The target is a plasmid maintenance system killer protein from Lactobacillaceae, or possibly one domain of it. Its site consists of a patch of strands and the loops beside them, and the binder is a nanobody. All structures and binding changes described here are computed, and none is measured.

The target sequence is: MEAKAKNNRLERQLTDPRIRNRIFGTSVGRRIAARIDEIAAATTLDDVSRFPPSRLHALKGDRQGLFAVDVSANYRLLFAGFDDEYQQSVDTAEIVAVVFVGIEDYH

The starting nanobody is: QLQLVESGGGLVQAGGSMRLSCAASGSINLNSMGWHRQAPGKQRELVAAILLDSTDYDDSVKGRFTISRDNTKNTVYLQMNSLKVEDTAVYYCARVLYYGEPAAYWGQGTQVTVSS

The predicted pose of the binder on its target:
Amino acid sequence: MEAKAKNNRLERQLTDPRIRNRIFGTSVGRRIAARIDEIAAATTLDDVSRFPPSRLHALKGDRQGLFAVDVSANYRLLFAGFDDEYQQSVDTAEIVAVVFVGIEDYH
Amino acid sequence: QLQLVESGGGLVQAGGSMRLSCAASGSINLNSMGWHRQAPGKQRELVAAILLDSTDYDDSVKGRFTISRDNTKNTVYLQMNSLKVEDTAVYYCARVLYYGEPAAYWGQGTQVTVSS
């Protein structure tokens, strides 16, 4: 599926190895790349693993409507899913495109 | 099916202001919307977009144009200030999922004419 960031700044942070490594370090950076590759290779979001290491899950509360995959013990990659009519969806079987909204640091 | 109807265009003097509206039909969210324009003899170009909580603008309109939305009215706006003759075009709203990528579900357009 198509998988890109909400803006060019974030897209470079997630996909340019020089920038990504500077912000996140080489180890976390490679995991970010692997999670993006898994999502991009999927036909729908249903194909993304709900088990470690990715642990796809829907967010609740103030961030309802977003999904996350784990990057490390301390970081998650957050994104919104969209159907084939460019409408935001929470049904993983309908989701054929994602927009990354950021990396969240747990503490 | 999504339908988009633009309004608010017309004739305005250079230096003036105008607000365009794009009414969306149906029960949809406005999280992936853009304004494009097409001047006579030119290709259609993206001028402003909303994607989730992010906005972006073509360099030629930054600081002068503001895209916004009102989810209660199911409407997207383009506030255009400090208008220039070069802003003369048909303005279209559409869905845009990624900046610089093809748009979908075009409206019919509204003419904006900026006179000197």

Numbering is sequential along each chain and follows no antibody scheme. The target's strands present hydrophobic Ala80, Phe82, Ala97 and Val99 alongside charged Glu2 and Lys4. One loop carries Lys6 and Asn7, and another spans Asp84 to Gln88. Initially, the nanobody's CDR1 meets the latter loop, CDR2 covers the hydrophobic patch and Lys6, and CDR3 reaches from Glu2 to Tyr86. Every swap is made in the binder.

The first design swaps Asp53 to Glu in CDR2 and Arg95 to Met in CDR3, which our calculations indicate strongly disfavors complex formation. Asp53 originally forms a salt bridge with target Lys6, while Arg95 hydrogen-bonds to the backbone of target Glu85 and Tyr86. Methionine cannot donate those bonds, but no reliable pose emerges, and neither swap can be blamed alone.

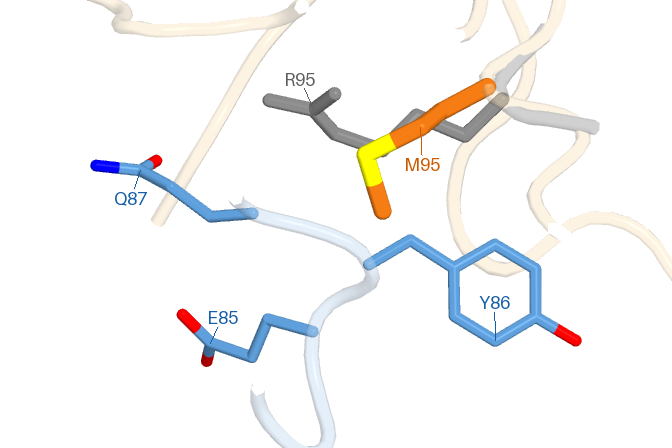
Arg95 to Met is overlaid on the earlier pose near target Glu85 and Tyr86, with the old side chain gray, the new one orange and target residues blue. Each close-up shows one of several predicted models, with close polar atoms joined by dashes; the text counts only contacts that most of the models share.

The Ser54 to Leu mutant should bind much less avidly than the starting design. This CDR2 serine rests against target Lys6. A bulky hydrocarbon may suit that polar edge poorly, although the model cannot place the mutant with confidence.

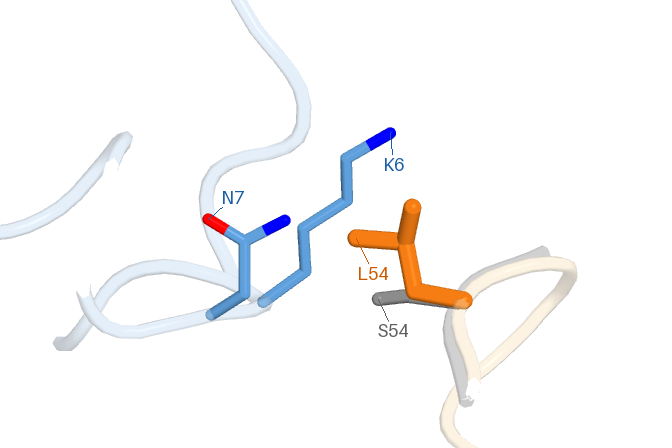
Ser54 to Leu is overlaid on the earlier pose beside target Lys6 and Asn7.

After Asn29 to Leu in CDR1, the predicted affinity is far lower. The asparagine only grazes target Gln87 and Gln88, and the new pose is uncertain, so the contacts do not explain so large a loss.

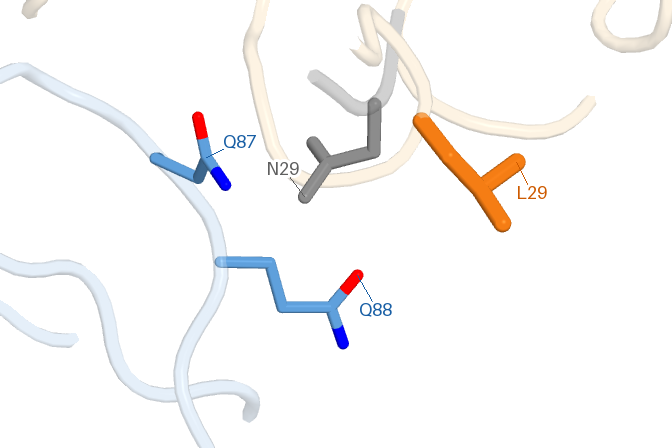
Asn29 to Leu is overlaid on the earlier pose near target Gln87 and Gln88.

Our calculations indicate that Ser32 to Thr, also in CDR1, strongly disfavors binding. The serine hydrogen-bonds to the backbone of target Tyr86. Threonine keeps the hydroxyl, so its extra methyl group may be the difficulty, but there is no dependable structure to confirm this.

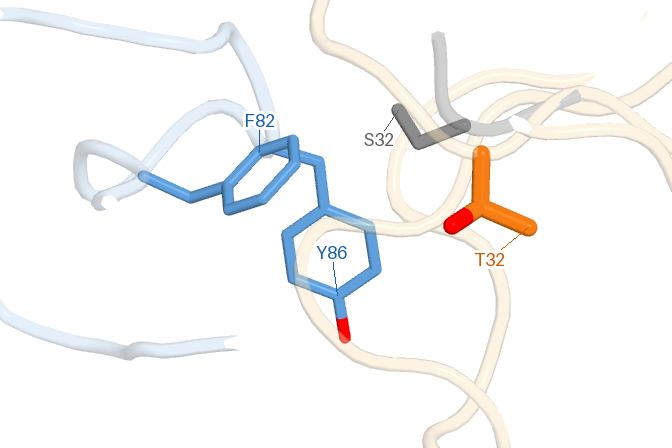
Ser32 to Thr is overlaid on the earlier pose beside target Phe82 and Tyr86.

The mutant combining Leu52 to Ile with Tyr105 to Asn should bind less avidly than the starting design. Leu52 covers target Ala80, Phe82 and Val99, and Tyr105 lies against target Glu85. Altered branching or the missing ring could each loosen packing, and the uncertain pose cannot distinguish them.

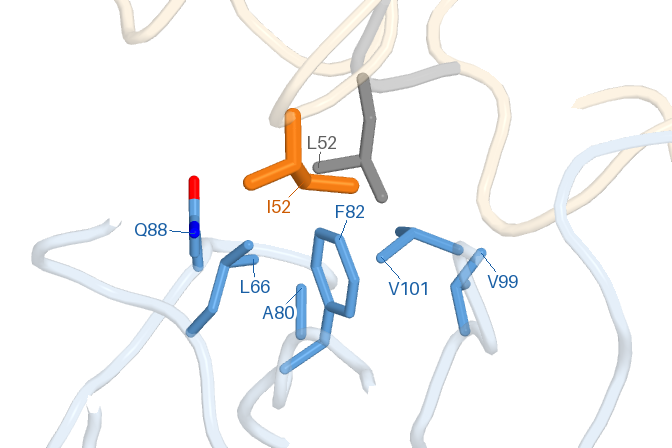
Leu52 to Ile is shown with target Ala80, Phe82 and Val99.

After Leu30 to Gly in CDR1, the modelled affinity is much lower. The leucine has no stable contact with the target, and the mutant has no convincing pose. The cause may be indirect, perhaps a change in loop flexibility.

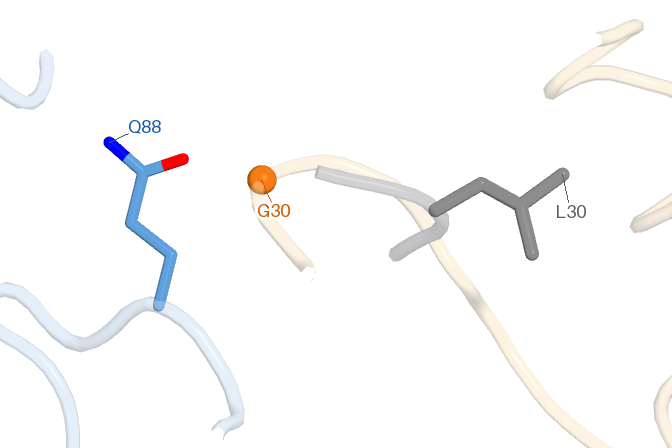
Leu30 to Gly is overlaid on the earlier pose near target Gln88.

Leu51 to Ile in CDR2, together with Ala104 to Lys in CDR3, favors complex formation in our calculations. Residue 51 keeps its contact with target Val99 but leaves Lys6. Lys104 packs against target Tyr86, which alanine hardly reaches, and binder Asn29 settles against target Gln87. Lysine's long chain plausibly suits the aromatic ring, though the swaps are not separated. Both are carried forward.

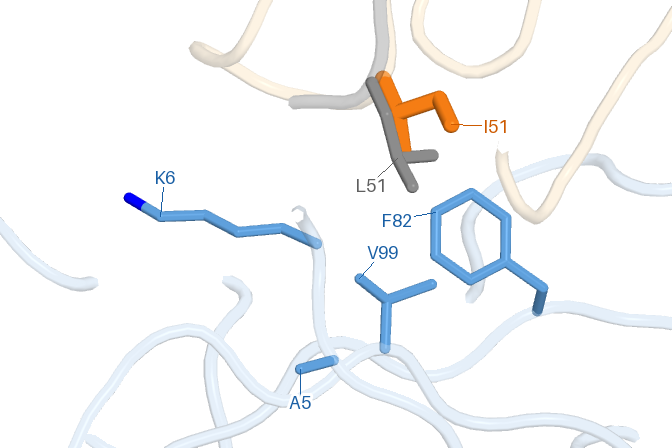
Leu51 to Ile is shown with target Lys6, Phe82 and Val99.

The mutant adding Ser32 to Asn and Glu101 to Ser should bind more avidly than the best design so far. Residue 32 trades its bond to the target Tyr86 backbone for packing against Phe82. In CDR3, residue 101 gives up a salt bridge with target Lys4 and merely brushes Tyr86. Among other shifts, binder Arg95 and Tyr98 gain hydrogen bonds to target Gln87 and Glu2, respectively. The rearrangement apparently outweighs the lost charge pair, and both swaps are kept.

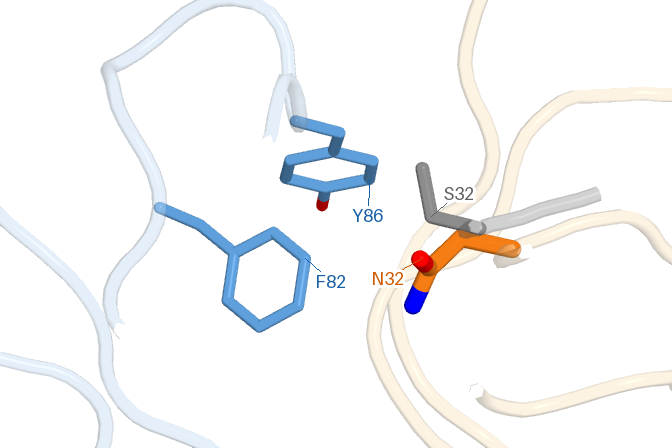
Ser32 to Asn is shown with target Phe82 and Tyr86.

After Asn32 to Tyr, the expected affinity is lower. The ring retains contact with target Phe82 and reaches Val99, but binder Leu52 shifts from target Ala80 and Val99 to Val101. Despite new hydrogen bonds elsewhere, tyrosine seems to compete with a neighbor for the same hydrophobic surface.

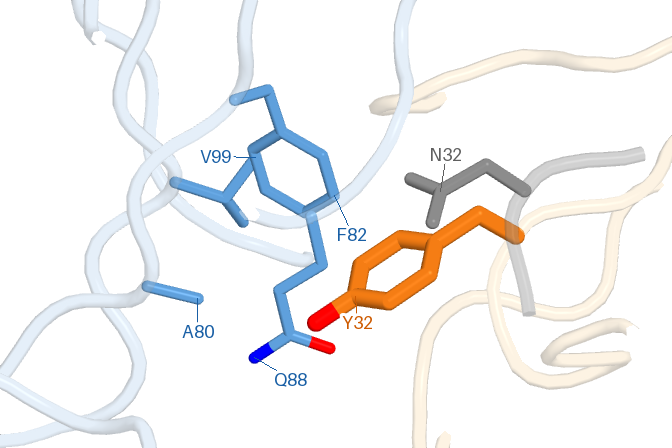
Asn32 to Tyr is shown with target Ala80, Phe82 and Val99.

Our calculations indicate that Leu30 to Gly, now made on the design carrying four swaps, strongly favors complex formation. Where leucine has no lasting contact, glycine forms a backbone-to-backbone hydrogen bond with target Gln88. Binder Asn31 gains a bond to target Gln87, while binder Arg95 exchanges its bonds to target Tyr86 and Gln87 for one to the Glu85 backbone. Glycine's conformational freedom may let CDR1 fit against this loop. The swap is kept, and its opposite effect on the starting design shows how much the surrounding sequence matters.

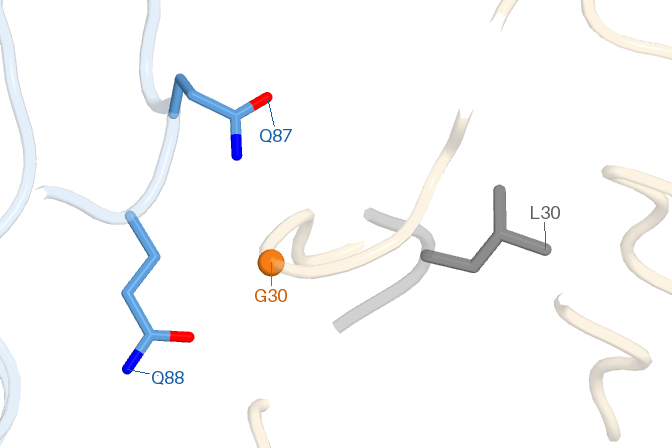
Leu30 to Gly is shown near target Gln87 and Gln88, with the old binder overlaid on the new pose.

The mutant with Ser101 to Glu and Lys104 to Arg should bind less avidly than the best design so far. Glu101 finds no stable partner. Arg104 keeps lysine's packing against target Tyr86 and adds a salt bridge to Glu85 and a bond to the Asp84 backbone. However, binder Pro102 loses its backbone bond to target Tyr86, and binder Leu97 leaves target Glu2, losses that may outweigh the gains.

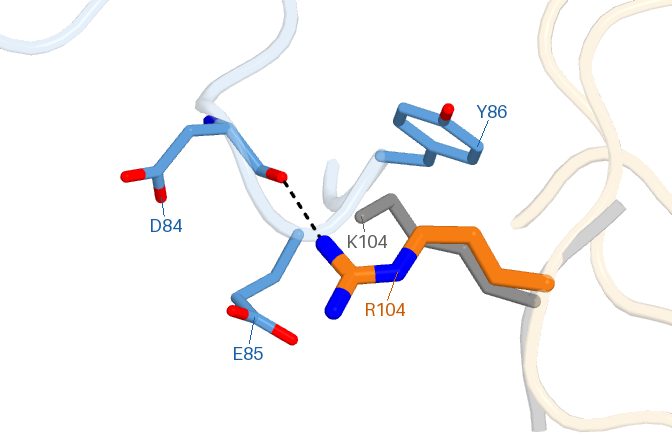
Lys104 to Arg is shown with target Asp84, Glu85 and Tyr86.

After Ser54 to Ala and Leu97 to Tyr, the predicted affinity is lower. Alanine still touches target Lys6 but loses the serine's hydrogen bond to Asn7. In CDR3, Tyr97 preserves leucine's contacts with target Glu2, Phe82, Tyr86 and Ala97 and adds a bond to the Asp83 backbone. Either the missing hydroxyl or the bulkier ring could be responsible.

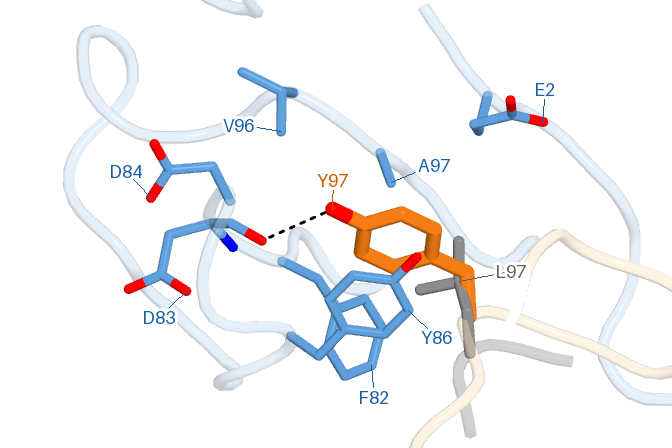
Leu97 to Tyr is shown with target Glu2, Phe82, Asp83, Tyr86 and Ala97.

Our calculations indicate that Val96 to Ile in CDR3 is roughly neutral toward complex formation. Both side chains only skim target Tyr86, so the extra carbon probably has little to act on. The swap is not retained.

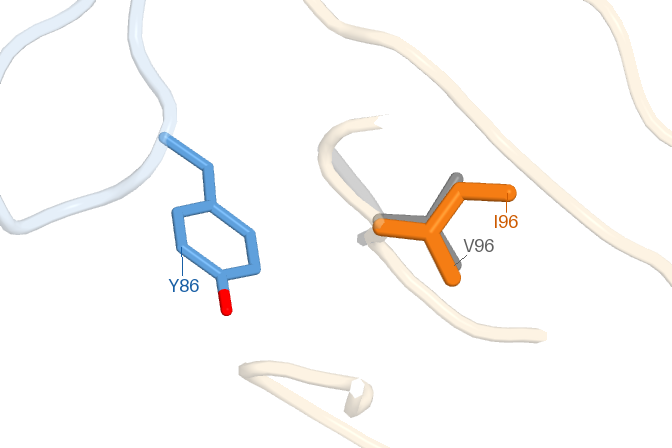
Val96 to Ile is shown beside target Tyr86.

The Asn32 to Phe mutant should bind far less avidly than the best design so far. Contact with target Phe82 persists, but binder Gly30 and Asn31 lose their bonds to target Gln88 and Gln87, and binder Leu52 leaves target Ala80. The ring may push CDR1 out of position, a cost that new CDR3 contacts with target Lys6 apparently do not repay.

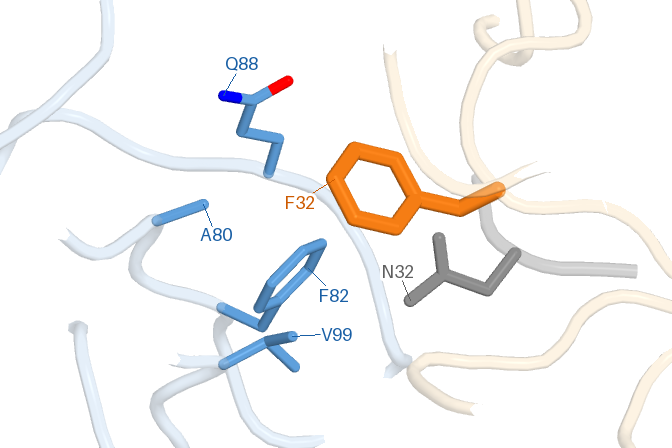
Asn32 to Phe is shown with target Ala80, Phe82 and Gln88.

After Asn32 to Trp and Arg95 to Tyr, the computed affinity is much lower. The swaps put a very large ring where asparagine meets target Phe82 and remove the arginine that bonds to the target Glu85 backbone. Either could disrupt the fit, but no trustworthy pose shows how.

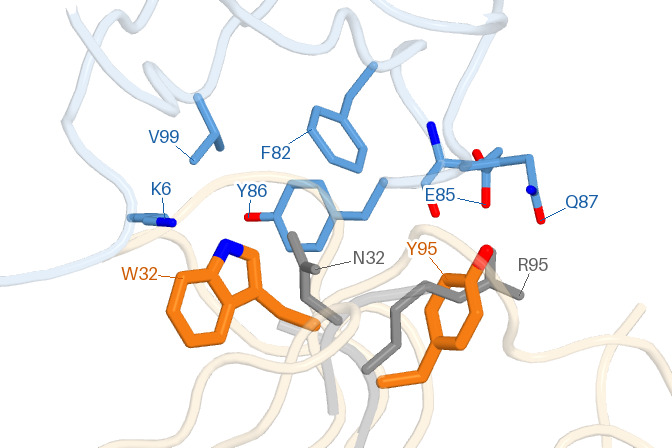
Asn32 to Trp and Arg95 to Tyr are overlaid on the earlier pose near target Phe82, Glu85 and Tyr86.

Ile51 to Gln with Pro102 to Lys strongly disfavors the complex in our calculations. Ile51 by now lies against target Lys6, and the Pro102 backbone bonds to target Tyr86. Losing a hydrophobic side chain or proline's restraint on CDR3 might each matter, though the mutant cannot be placed reliably.

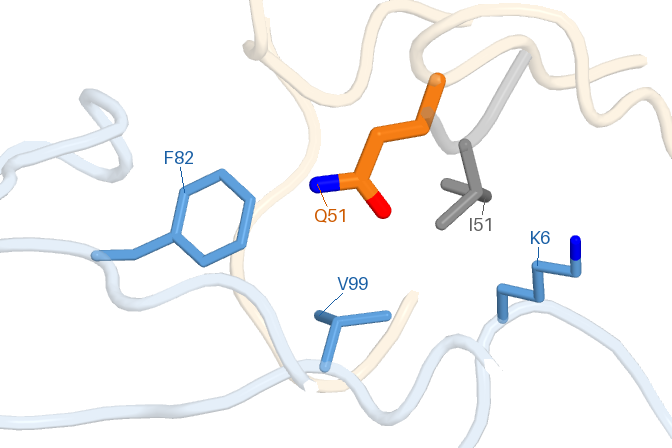
Ile51 to Gln is overlaid on the earlier pose near target Lys6, Phe82 and Val99.

The mutant pairing Val96 to Ile with Lys104 to Ala should bind less avidly than the best design so far. Residue 96 remains marginal, while Ala104 still touches target Tyr86 but no longer reaches Glu85. The bond between binder Gly30 and target Gln88 also disappears. Since Val96 to Ile alone is about neutral, removing the lysine is the likelier cause.

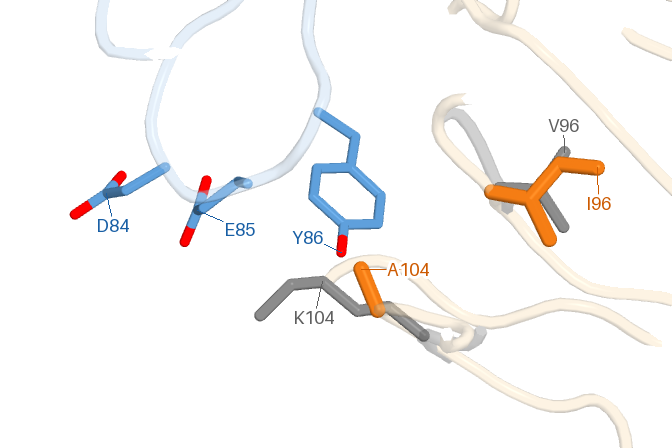
Lys104 to Ala and Val96 to Ile are shown with target Asp84, Glu85 and Tyr86.

After Asn32 to Thr, the modelled affinity is far lower. Threonine scarcely reaches target Phe82, binder Gly30 loses its bond to target Gln88, and binder Leu97 leaves target Glu2 and Ala97. Threonine fares poorly here in both backgrounds, suggesting that branching close to the backbone is unsuitable.

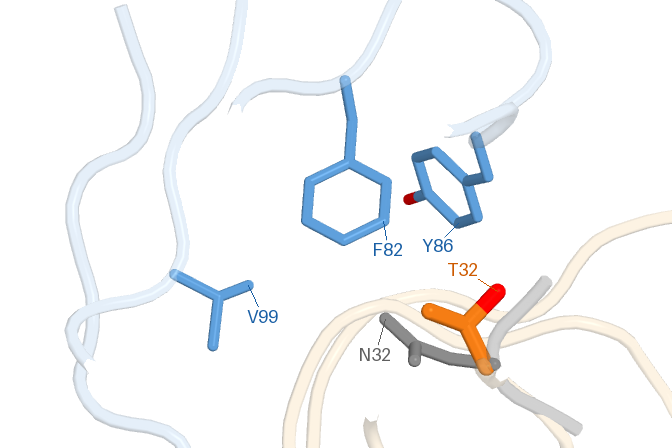
Asn32 to Thr is shown with target Phe82, Tyr86 and Val99.

Our calculations indicate that Ser54 to Asp with Val96 to Phe strongly disfavors complex formation. Aspartate keeps serine's contacts with target Lys6 and Asn7 and adds a salt bridge to Lys6. Phe96, like valine, hardly meets target Tyr86, but binder Pro102 loses its bond to that residue. The ring may distort CDR3, although the contacts explain the large loss poorly.

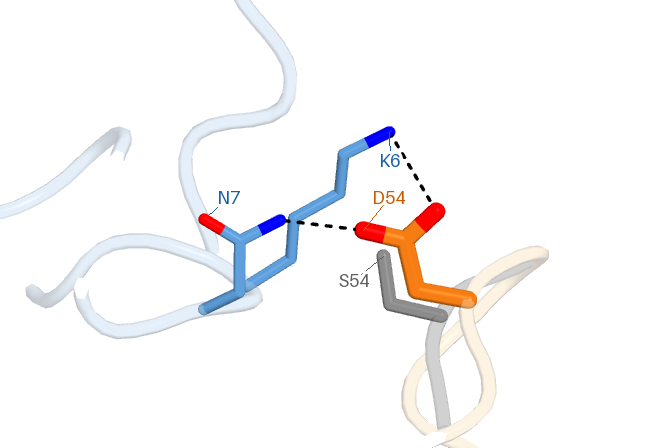
Ser54 to Asp is shown with target Lys6 and Asn7.

The best design overall carries Leu30 to Gly, Ser32 to Asn, Leu51 to Ile, Glu101 to Ser and Ala104 to Lys. It is predicted to bind far better than the starting nanobody, and its interface is modelled with confidence.

Its sequence is: QLQLVESGGGLVQAGGSMRLSCAASGSINGNNMGWHRQAPGKQRELVAAIILDSTDYDDSVKGRFTISRDNTKNTVYLQMNSLKVEDTAVYYCARVLYYGSPAKYWGQGTQVTVSS

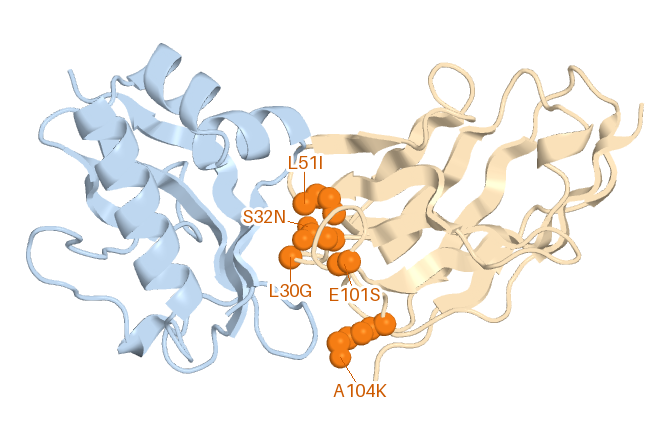
The final complex shows the target in pale blue and the binder in pale orange, with side chains that differ from the start as orange spheres.

The predictions favor a binder that covers the hydrophobic patch with aliphatic side chains: Leu52 on target Ala80 and Val99, and Leu97 on target Phe82, Tyr86 and Ala97. Around target Lys6, they favor hydrophobic Ile51, acidic Asp53 and a small, polar Ser54 that also bonds to target Asn7. Target Glu85 and Tyr86 are best served by the binder's long, basic Arg95 and Lys104, supported by Tyr105 and the Pro102 backbone. In CDR1, the preference is for a modestly sized Asn32 against target Phe82 and, once the other swaps are present, Gly30 paired with the target Gln88 backbone.

The predictions argue against aromatic residues or threonine at binder position 32 and against leucine at positions 29 and 54. They also give little reason to pursue salt bridges for their own sake, since the designs that gain one while losing the Pro102 backbone bond to target Tyr86 are both expected to bind more weakly.